Client: Which surface of the target does the binder cover?

Consultant: A mostly helical face of Dps, a DNA-binding ferritin-like protein that protects against oxidative damage. The patch takes in the last helix, the tail after it and parts of neighbouring helices. All structures and binding changes here come from a prediction model rather than from measurement.

Client: The target sequence is: MIEDLVSRVFAMRNAAHLAHWSTKSYAEHKALGKFYDELIDKIDSIIEAYQGWFGLIGEVRMIVMSKKDIAEAIRTDLTWMGANRDKICKKNTMMENLIDDLMQLYSTTHYKLVNLK

The starting design, an 88-residue minibinder, is: QEKERIINEEIEEIMMEYMQGLSSGKHGAQMALIITQLTGSPAMQAAMARLKEEAKSMSREERRERIREFARRFSEEAQRQLAEALAQ

Predicted starting complex, target first:
């Protein structure tokens, strides 16, 4: 489960970076730039905590995001994180706090992309 | 164009203050999901579109006050939905 999270976050980071270059909206450009930078910091903290509590993660498959609408992609993965939160966190309070922080980043970025075009 | 950019910046500034308040609570994951669902709702999208259009004819002080009113209503609805979810 944790390996699937990493796969999704790396794919999202790359998709956000590409959308950051291609958008004609200044507001989207700014929001996406901040988003993909913060994504890397948050997944790093999550994996360091996970490995400290549970040991090394397994093989991570590198995937490519296929959705053209970056706001919809963010909403979809936020929903996936909510559905799998308990499996990812394994009842560890530090993991729960870190995952909730990641989910907050997704929700606020989604808000910006939907409303600030 | 410049007016629309300014309005978007004012909305971002003010809404993010309210969003951070919502997200600092005990149920952060549930609130993140509620915020995202509410943001995508037709009612909230229509209200945001109306706010942006009306703001074009307002002074800076009027725009900021109207945006705070929107942000407050958004926040109250999000908290209401969280409370309802927790009661079930």
């Amino acid at each position: 489960m944790i390996e699937d999270l990493v796969s999704r976050v790396f794919a999202m980071r790359n998709a956000a970076h590409l959308a950051h270059w291609s958008t004609k909206s200044y507001a989207e450009h700014k929001a996406l730039g901040k988003f993909y930078d913060e994504l890397i910091d948050k997944i790093d903290s999550i994996i360091e905590a996970y490995q400290g509590w549970f040991g090394l993660i397994g093989e991570v498959r590198m995937i490519v995001m296929s959705k053209k609408d970056i706001a919809e992609a963010i909403r979809t993965d936020l929903t996936w994180m909510g559905a799998n939160r308990d499996k990812i966190c394994k009842k560890n309070t530090m993991m729960e706090n870190l995952i909730d922080d990641l989910m907050q980043l997704y929700s606020t970025t989604h808000y910006k992309l939907v409303n600030l075009k | 164009q410049e007016k629309e950019r300014i309005i978007n910046e004012e909305i971002e500034e003010i809404m993010m203050e309210y969003m951070q308040g919502l997200s600092s609570g005990k149920h952060g994951a549930q609130m993140a999901l509620i915020i995202t669902q509410l943001t995508g709702s037709p009612a909230m999208q229509a209200a945001m579109a109306r706010l942006k259009e009306e703001a074009k004819s307002m002074s800076r002080e009027e725009r900021r006050e109207r945006i705070r009113e929107f942000a407050r209503r958004f926040s109250e609805e999000a908290q209401r939905q969280l409370a309802e979810a927790l009661a079930q």

Each round makes swaps in the baseline, the best binder so far. First is I35L, where the binder's Ile35 only grazes the target's Ser107. Does predicted binding improve?

Consultant: No, it declines sharply. Leucine grazes Ser107 too, but the binder's Asn8 loses its hold on the target's tail, and Thr39 trades His110 for Asn115. Moving the side-chain branch may shift how the helices sit.

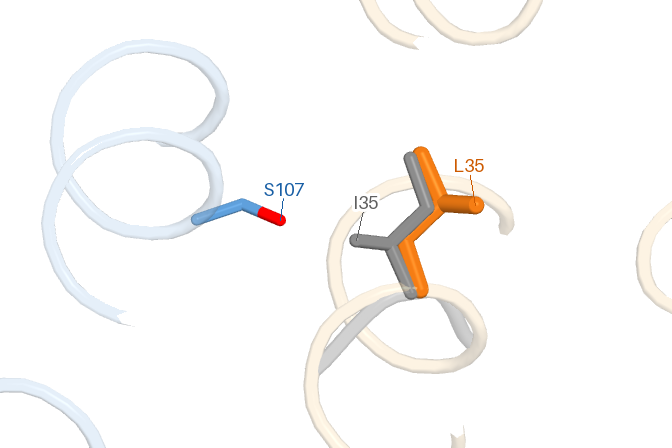
I35L beside target Ser107, with the old side chain gray, the new one orange and target residues blue. Each close-up shows one of several predicted models, with close polar atoms joined by dashes; some don't hold up in repeat predictions, and the text doesn't count them.

Client: The binder's Met15 rests on the target's Tyr111, and Ile35 skims Ser107. Do M15K and I35V strengthen or weaken the modelled complex?

Consultant: They weaken it greatly, leaving no reliable placement for the binder. Lysine brings charge to a nonpolar contact and valine shortens position 35; either could be responsible.

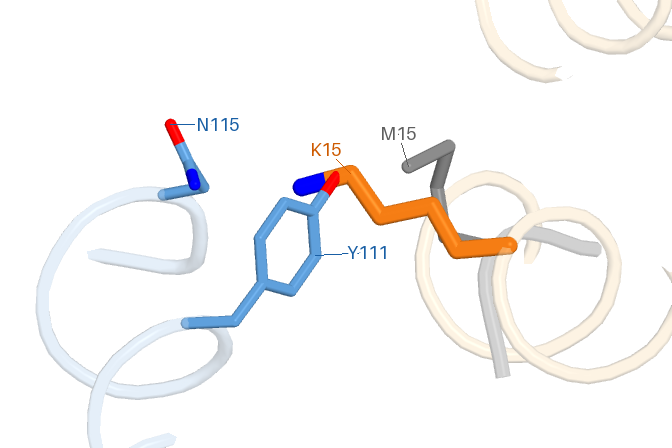
M15K near target Tyr111 and Asn115, with the variant laid onto the earlier design's pose.

Client: Evaluate M16K with L33I. Met16 lies against the target's Thr108 and Lys112, and Leu33 against Leu78 and Met103.

Consultant: Predicted affinity drops steeply. Lys16 finds no lasting partner, perhaps repelled by Lys112, while Ile33 keeps Met103 but misses Leu78. Both losses could contribute.

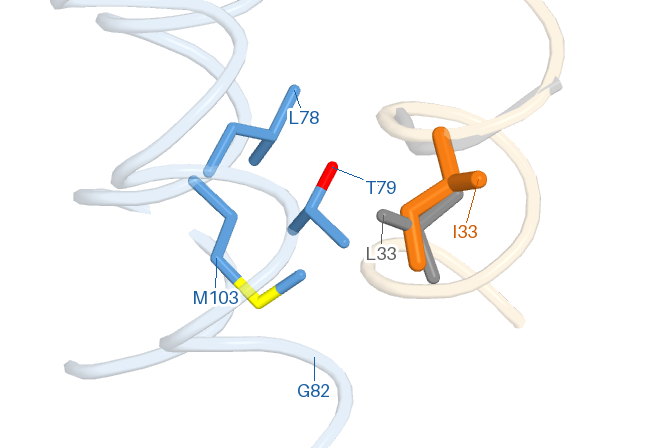
L33I with target Leu78, Thr79, Gly82 and Met103.

Client: Gly21 has no regular contact, and Ser23 touches the target's Gln104. Do G21K and S23F tighten or loosen the modelled complex?

Consultant: They tighten it, and both enter the baseline. Phe23 spreads across Gln104 and Thr108, plausibly burying more surface. Lys21 stays off the target but may steady its helix better than glycine, so the credit can't be divided.

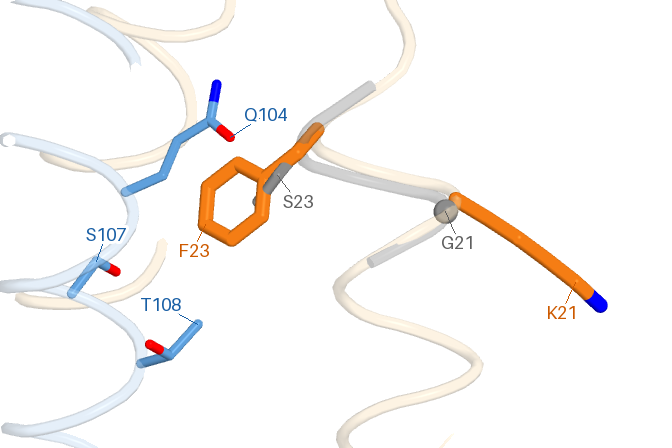
S23F and G21K, with target Gln104, Ser107 and Thr108.

Client: Glu12 forms a salt bridge with the target's Lys112 and packs against it and Leu116. Does E12I improve predicted binding?

Consultant: No, it declines. Isoleucine retains only Leu116. With a lysine so close, a negative charge probably offers more than added hydrophobicity.

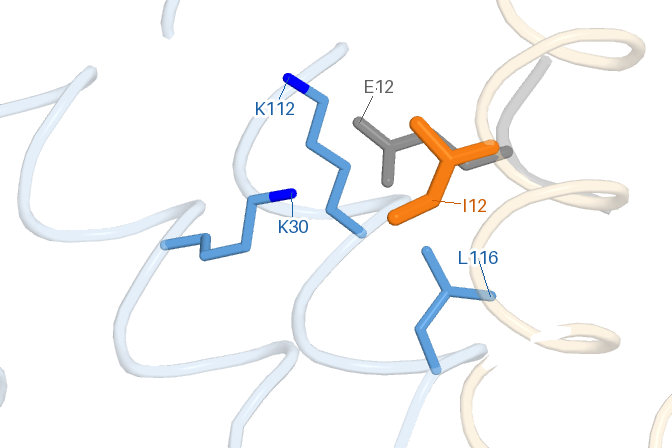
E12I with target Lys30, Lys112 and Leu116.

Client: Next come T36H and M48Q. Thr36 nestles among the target's Arg75, Leu78 and His110 and hydrogen-bonds to Ser107; Met48 touches Asn115. Stronger or weaker?

Consultant: Weaker, in the prediction. His36 keeps those neighbours and adds a hydrogen bond to His110, and Gln48 adds one to Tyr111. But the binder's Thr39 leaves His110 and Val114, bonding to Asn115 instead. New hydrogen bonds may not repay disturbed packing, though neither swap is isolated.

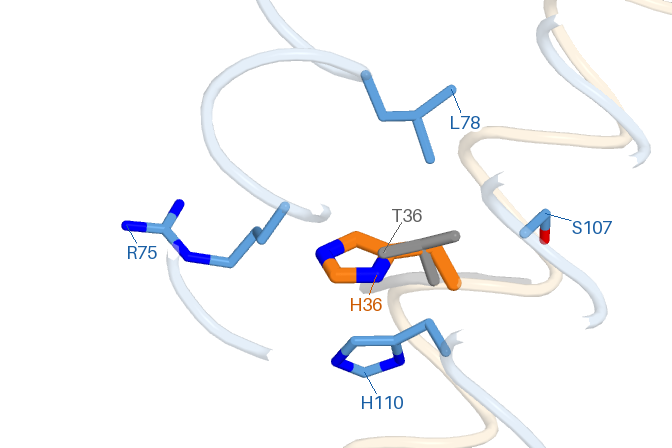
T36H with target Arg75, Leu78, Ser107 and His110.

Client: What do L33R and Q45S do to affinity? Leu33 meets the target's Leu78 and Met103, and Gln45 meets Val114.

Consultant: Expected affinity falls heavily, and the model can't dock the binder with confidence. Arginine puts a charge against a greasy patch, a likely problem, though the shorter serine may also give up Val114.

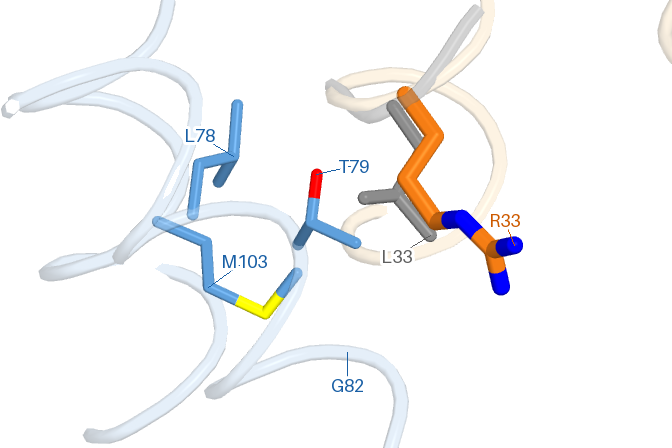
L33R with target Leu78, Thr79, Gly82 and Met103.

Client: T36W alone replaces the threonine lying among the target's Arg75, Leu78, Ser107 and His110. Does the complex tighten or loosen?

Consultant: The modelled complex loosens drastically, with no dependable pose. Tryptophan is probably too bulky for this enclosed spot, which would also fit the earlier result with histidine.

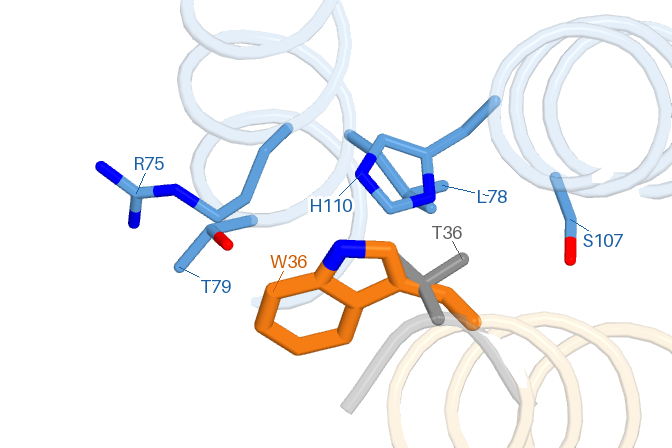
T36W with target Arg75, Leu78, Thr79, Ser107 and His110.

Client: Arg5 touches the target's Tyr26. Ala32 sits on Met103 and has a backbone hydrogen bond with Ser107. Is binding better with R5L and A32Q?

Consultant: No, it is predicted to be much worse. Leu5 keeps Tyr26, and Gln32 adds hydrogen bonds to the backbone of Asp100 and Gln104. Yet the binder's Leu33 comes off Met103, Thr39 off His110, and Asn8 stops packing against Leu116. Glutamine may wedge the surfaces apart, although losing Arg5 could matter too.

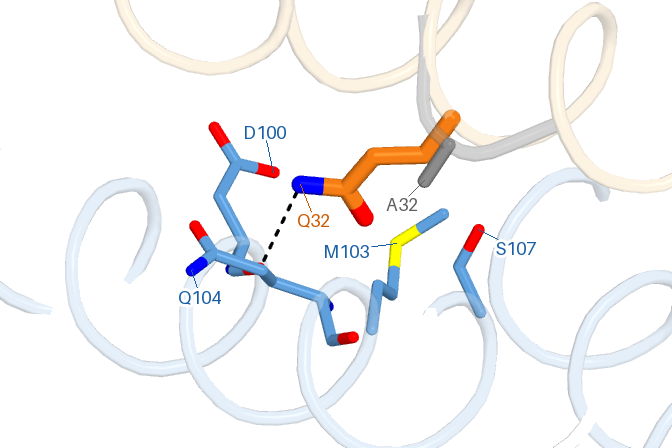
A32Q with target Asp100, Met103, Gln104 and Ser107.

Client: Met44, in the binder's third helix, makes no consistent contact. Does M44F strengthen or weaken the complex?

Consultant: It strengthens the modelled complex and joins the baseline. Phe44 reaches the target's Tyr111 and Asn115. The binder's Met48 moves from Asn115 to Tyr111, while Thr39 exchanges His110 and Val114 for a backbone hydrogen bond with Asn115. That bond also appears in weaker variants, so the ring's packing is the likelier benefit.

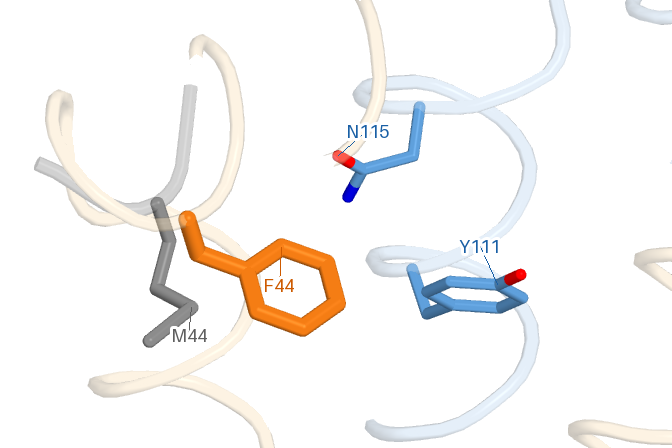
M44F with target Tyr111 and Asn115.

Client: Evaluate S57G. Ser57 is also in the third helix, with no lasting target contact.

Consultant: There is no discernible effect on predicted affinity, so Ser57 stays. Glycine makes no contact either, and any added flexibility seems harmless this far from the interface.

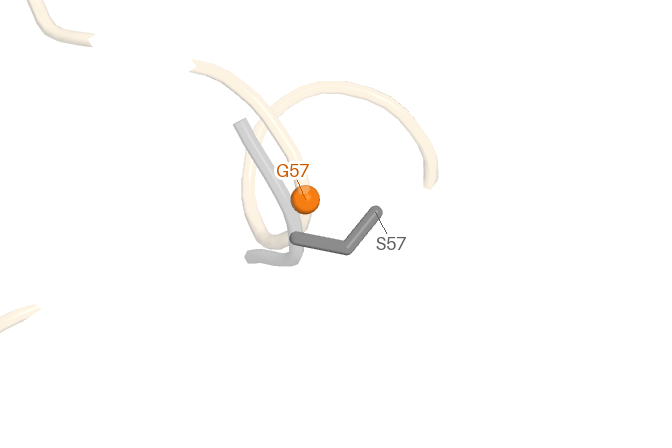
S57G, with no target residue close enough to be drawn.

Client: Ala29 touches the target's Arg85 and Met103, and Ala32 touches Met103 and Ser107. Do A29L and A32V tighten or loosen things?

Consultant: They loosen the modelled complex considerably. Leu29 keeps the same partners, while Val32 gains Leu78 but loses the bond with Ser107. The binder's Leu33 lifts off both Leu78 and Met103, and Thr36 off Arg75. Together, the larger side chains seem to prop the second helix away.

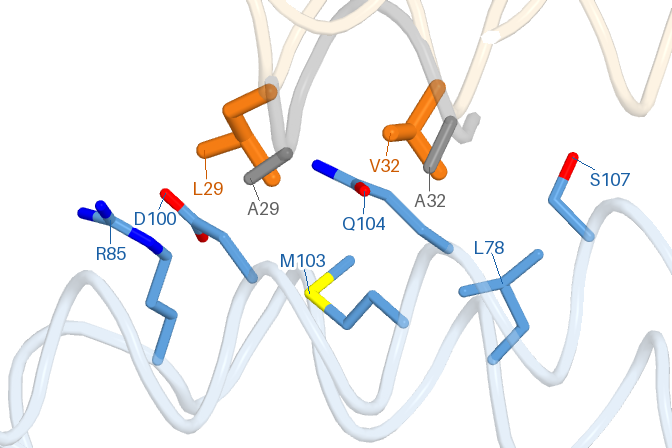
A32V and A29L with target Leu78, Arg85, Asp100, Met103, Gln104 and Ser107.

Client: Does binding improve with E12F and G40M? Glu12 pairs with the target's Lys112 and touches Leu116; Gly40 just brushes His110 and Val114.

Consultant: No, predicted binding declines severely. Phe12 packs against both old partners but can't form the salt bridge. Met40 reaches Arg75 and His110, while the binder's Thr36 loses Arg75 and Gln45 loses Val114. Lost charge pairing and crowding could both play a part.

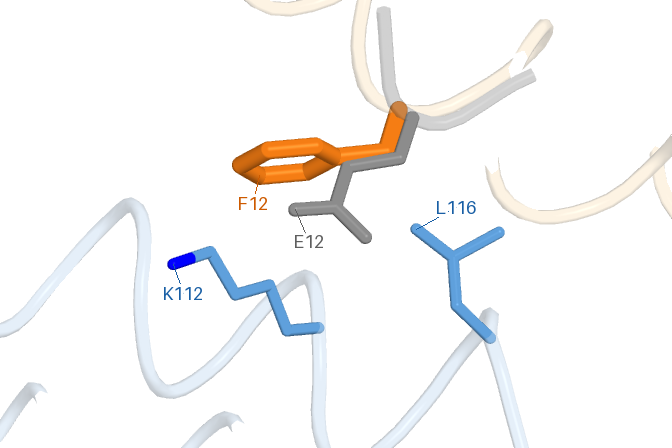
E12F with target Lys112 and Leu116.

Client: Glu65, in the fourth helix, has no steady partner on the target. Does E65A strengthen or weaken the complex?

Consultant: Neither, by the prediction, and the baseline is unchanged. Alanine is likewise out of reach, so this charge appears to contribute little to the interface.

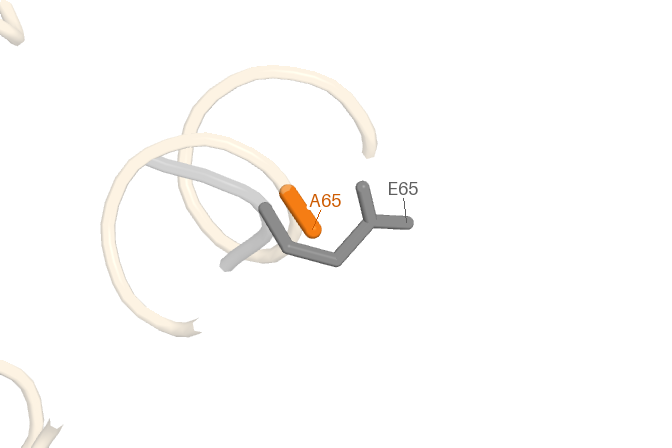
E65A, with no target residue near enough to be shown.

Client: Evaluate F23L with L33P. Phe23 covers the target's Gln104 and Thr108, and Leu33 covers Leu78 and Met103.

Consultant: Computed affinity decreases enormously, and no trustworthy pose emerges. Proline lacks the backbone hydrogen a helix needs and may distort the second helix. That leaves the effect of Leu23 itself unknown.

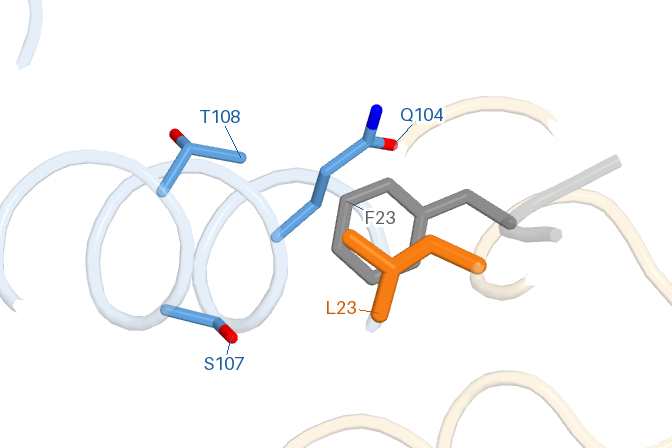
F23L with target Gln104, Ser107 and Thr108.

Client: Ile11 leans on Leu116 in the target's tail. Does I11L tighten or loosen the complex?

Consultant: It tightens the modelled complex and is carried forward. Leu11 keeps Leu116 and gains a backbone hydrogen bond with Tyr111, while the binder's Met48 regains Asn115. Leucine branches farther from the backbone, which may let the first helix settle more snugly.

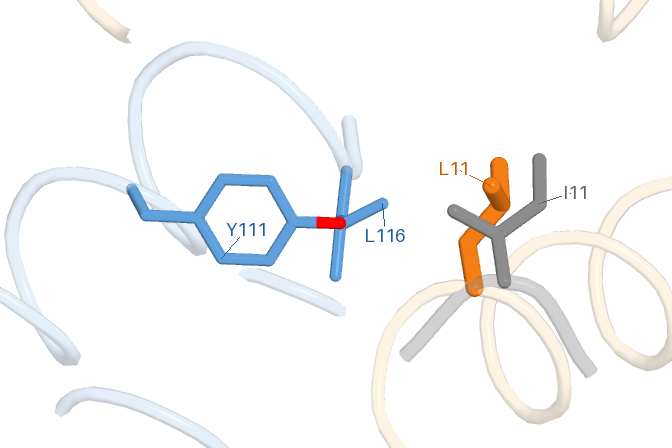
I11L with target Tyr111 and Leu116.

Client: Now A29I by itself, where alanine meets the target's Arg85 and Met103. Is predicted binding improved?

Consultant: No, it declines markedly. Isoleucine touches the same residues, so the contacts don't explain the drop. Since leucine also appears here in a much weaker variant, I infer there is little spare room.

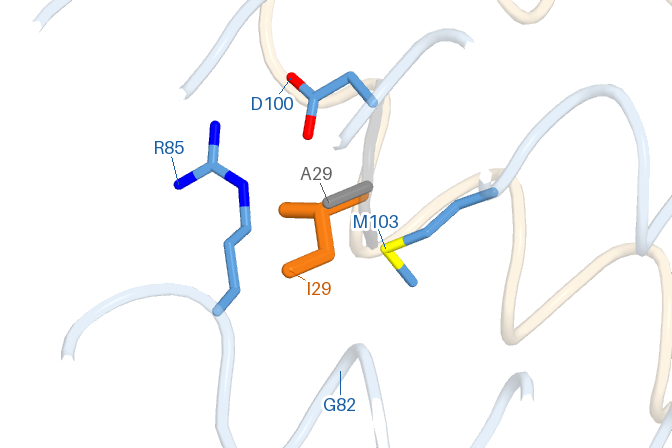
A29I with target Gly82, Arg85, Asp100 and Met103.

Client: Ala32 rests on the target's Met103, with its backbone bond to Ser107. Does A32S strengthen or weaken the complex?

Consultant: The model shows neither, so alanine stays. Serine preserves both contacts, and the binder's Phe23 also touches Ser107. This position seems to accept a small polar group, whereas the variants with glutamine or valine disturb the packing nearby.

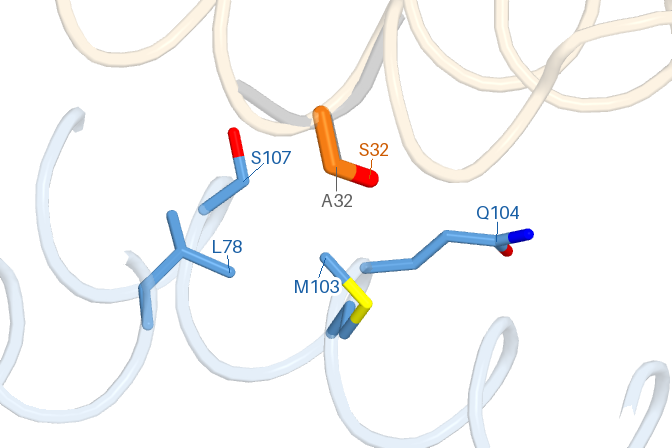
A32S with target Leu78, Met103, Gln104 and Ser107.

Client: Which design is best overall?

Consultant: The one carrying I11L, G21K, S23F and M44F. It is predicted to bind far better than the start, with a confidently modelled interface. Its sequence is: QEKERIINEELEEIMMEYMQKLFSGKHGAQMALIITQLTGSPAFQAAMARLKEEAKSMSREERRERIREFARRFSEEAQRQLAEALAQ

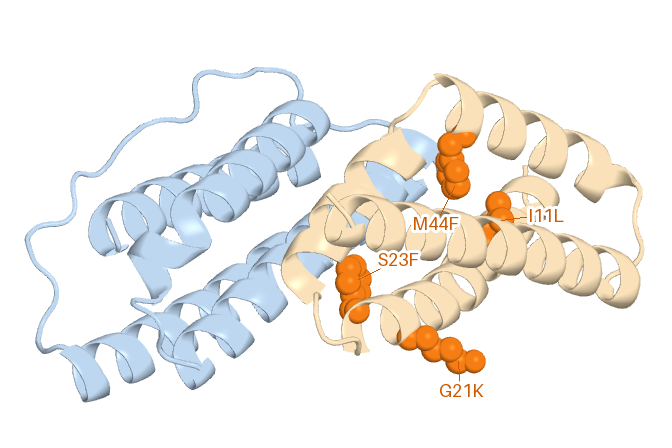
The whole final complex, with the target pale blue, the binder pale orange and side chains that differ from the start as orange spheres.

Client: So what does this target want from a binder?

Consultant: The predictions favor nonpolar packing around the target's Tyr111, supplied by the binder's Met15, Met19, Phe44 and Met48, with Leu11 against Leu116. They favor an acidic residue at 12 for the target's Lys112. Phe23 over Gln104 and Thr108 looks useful, though its gain comes together with Lys21. The binder's Asn8 and Lys52 hydrogen-bond to the backbone near the target's end, but their value is untested.

On the binder's second helix, the predictions favor a close fit: alanine at 29, alanine or serine at 32, isoleucine at 35, and a compact threonine at 36 between the target's Ser107 and His110. Leu33 spans Leu78 and Met103, and every replacement fares badly, though always alongside another swap.

Avoid bulk at 29 and 36, and avoid losing the charge at 12. On the less certain evidence of paired swaps, also avoid large side chains at 32 and 40, positive charge at 15, 16 and 33, and proline at 33. Extra contacts tend not to help predicted binding when they displace the packing already there.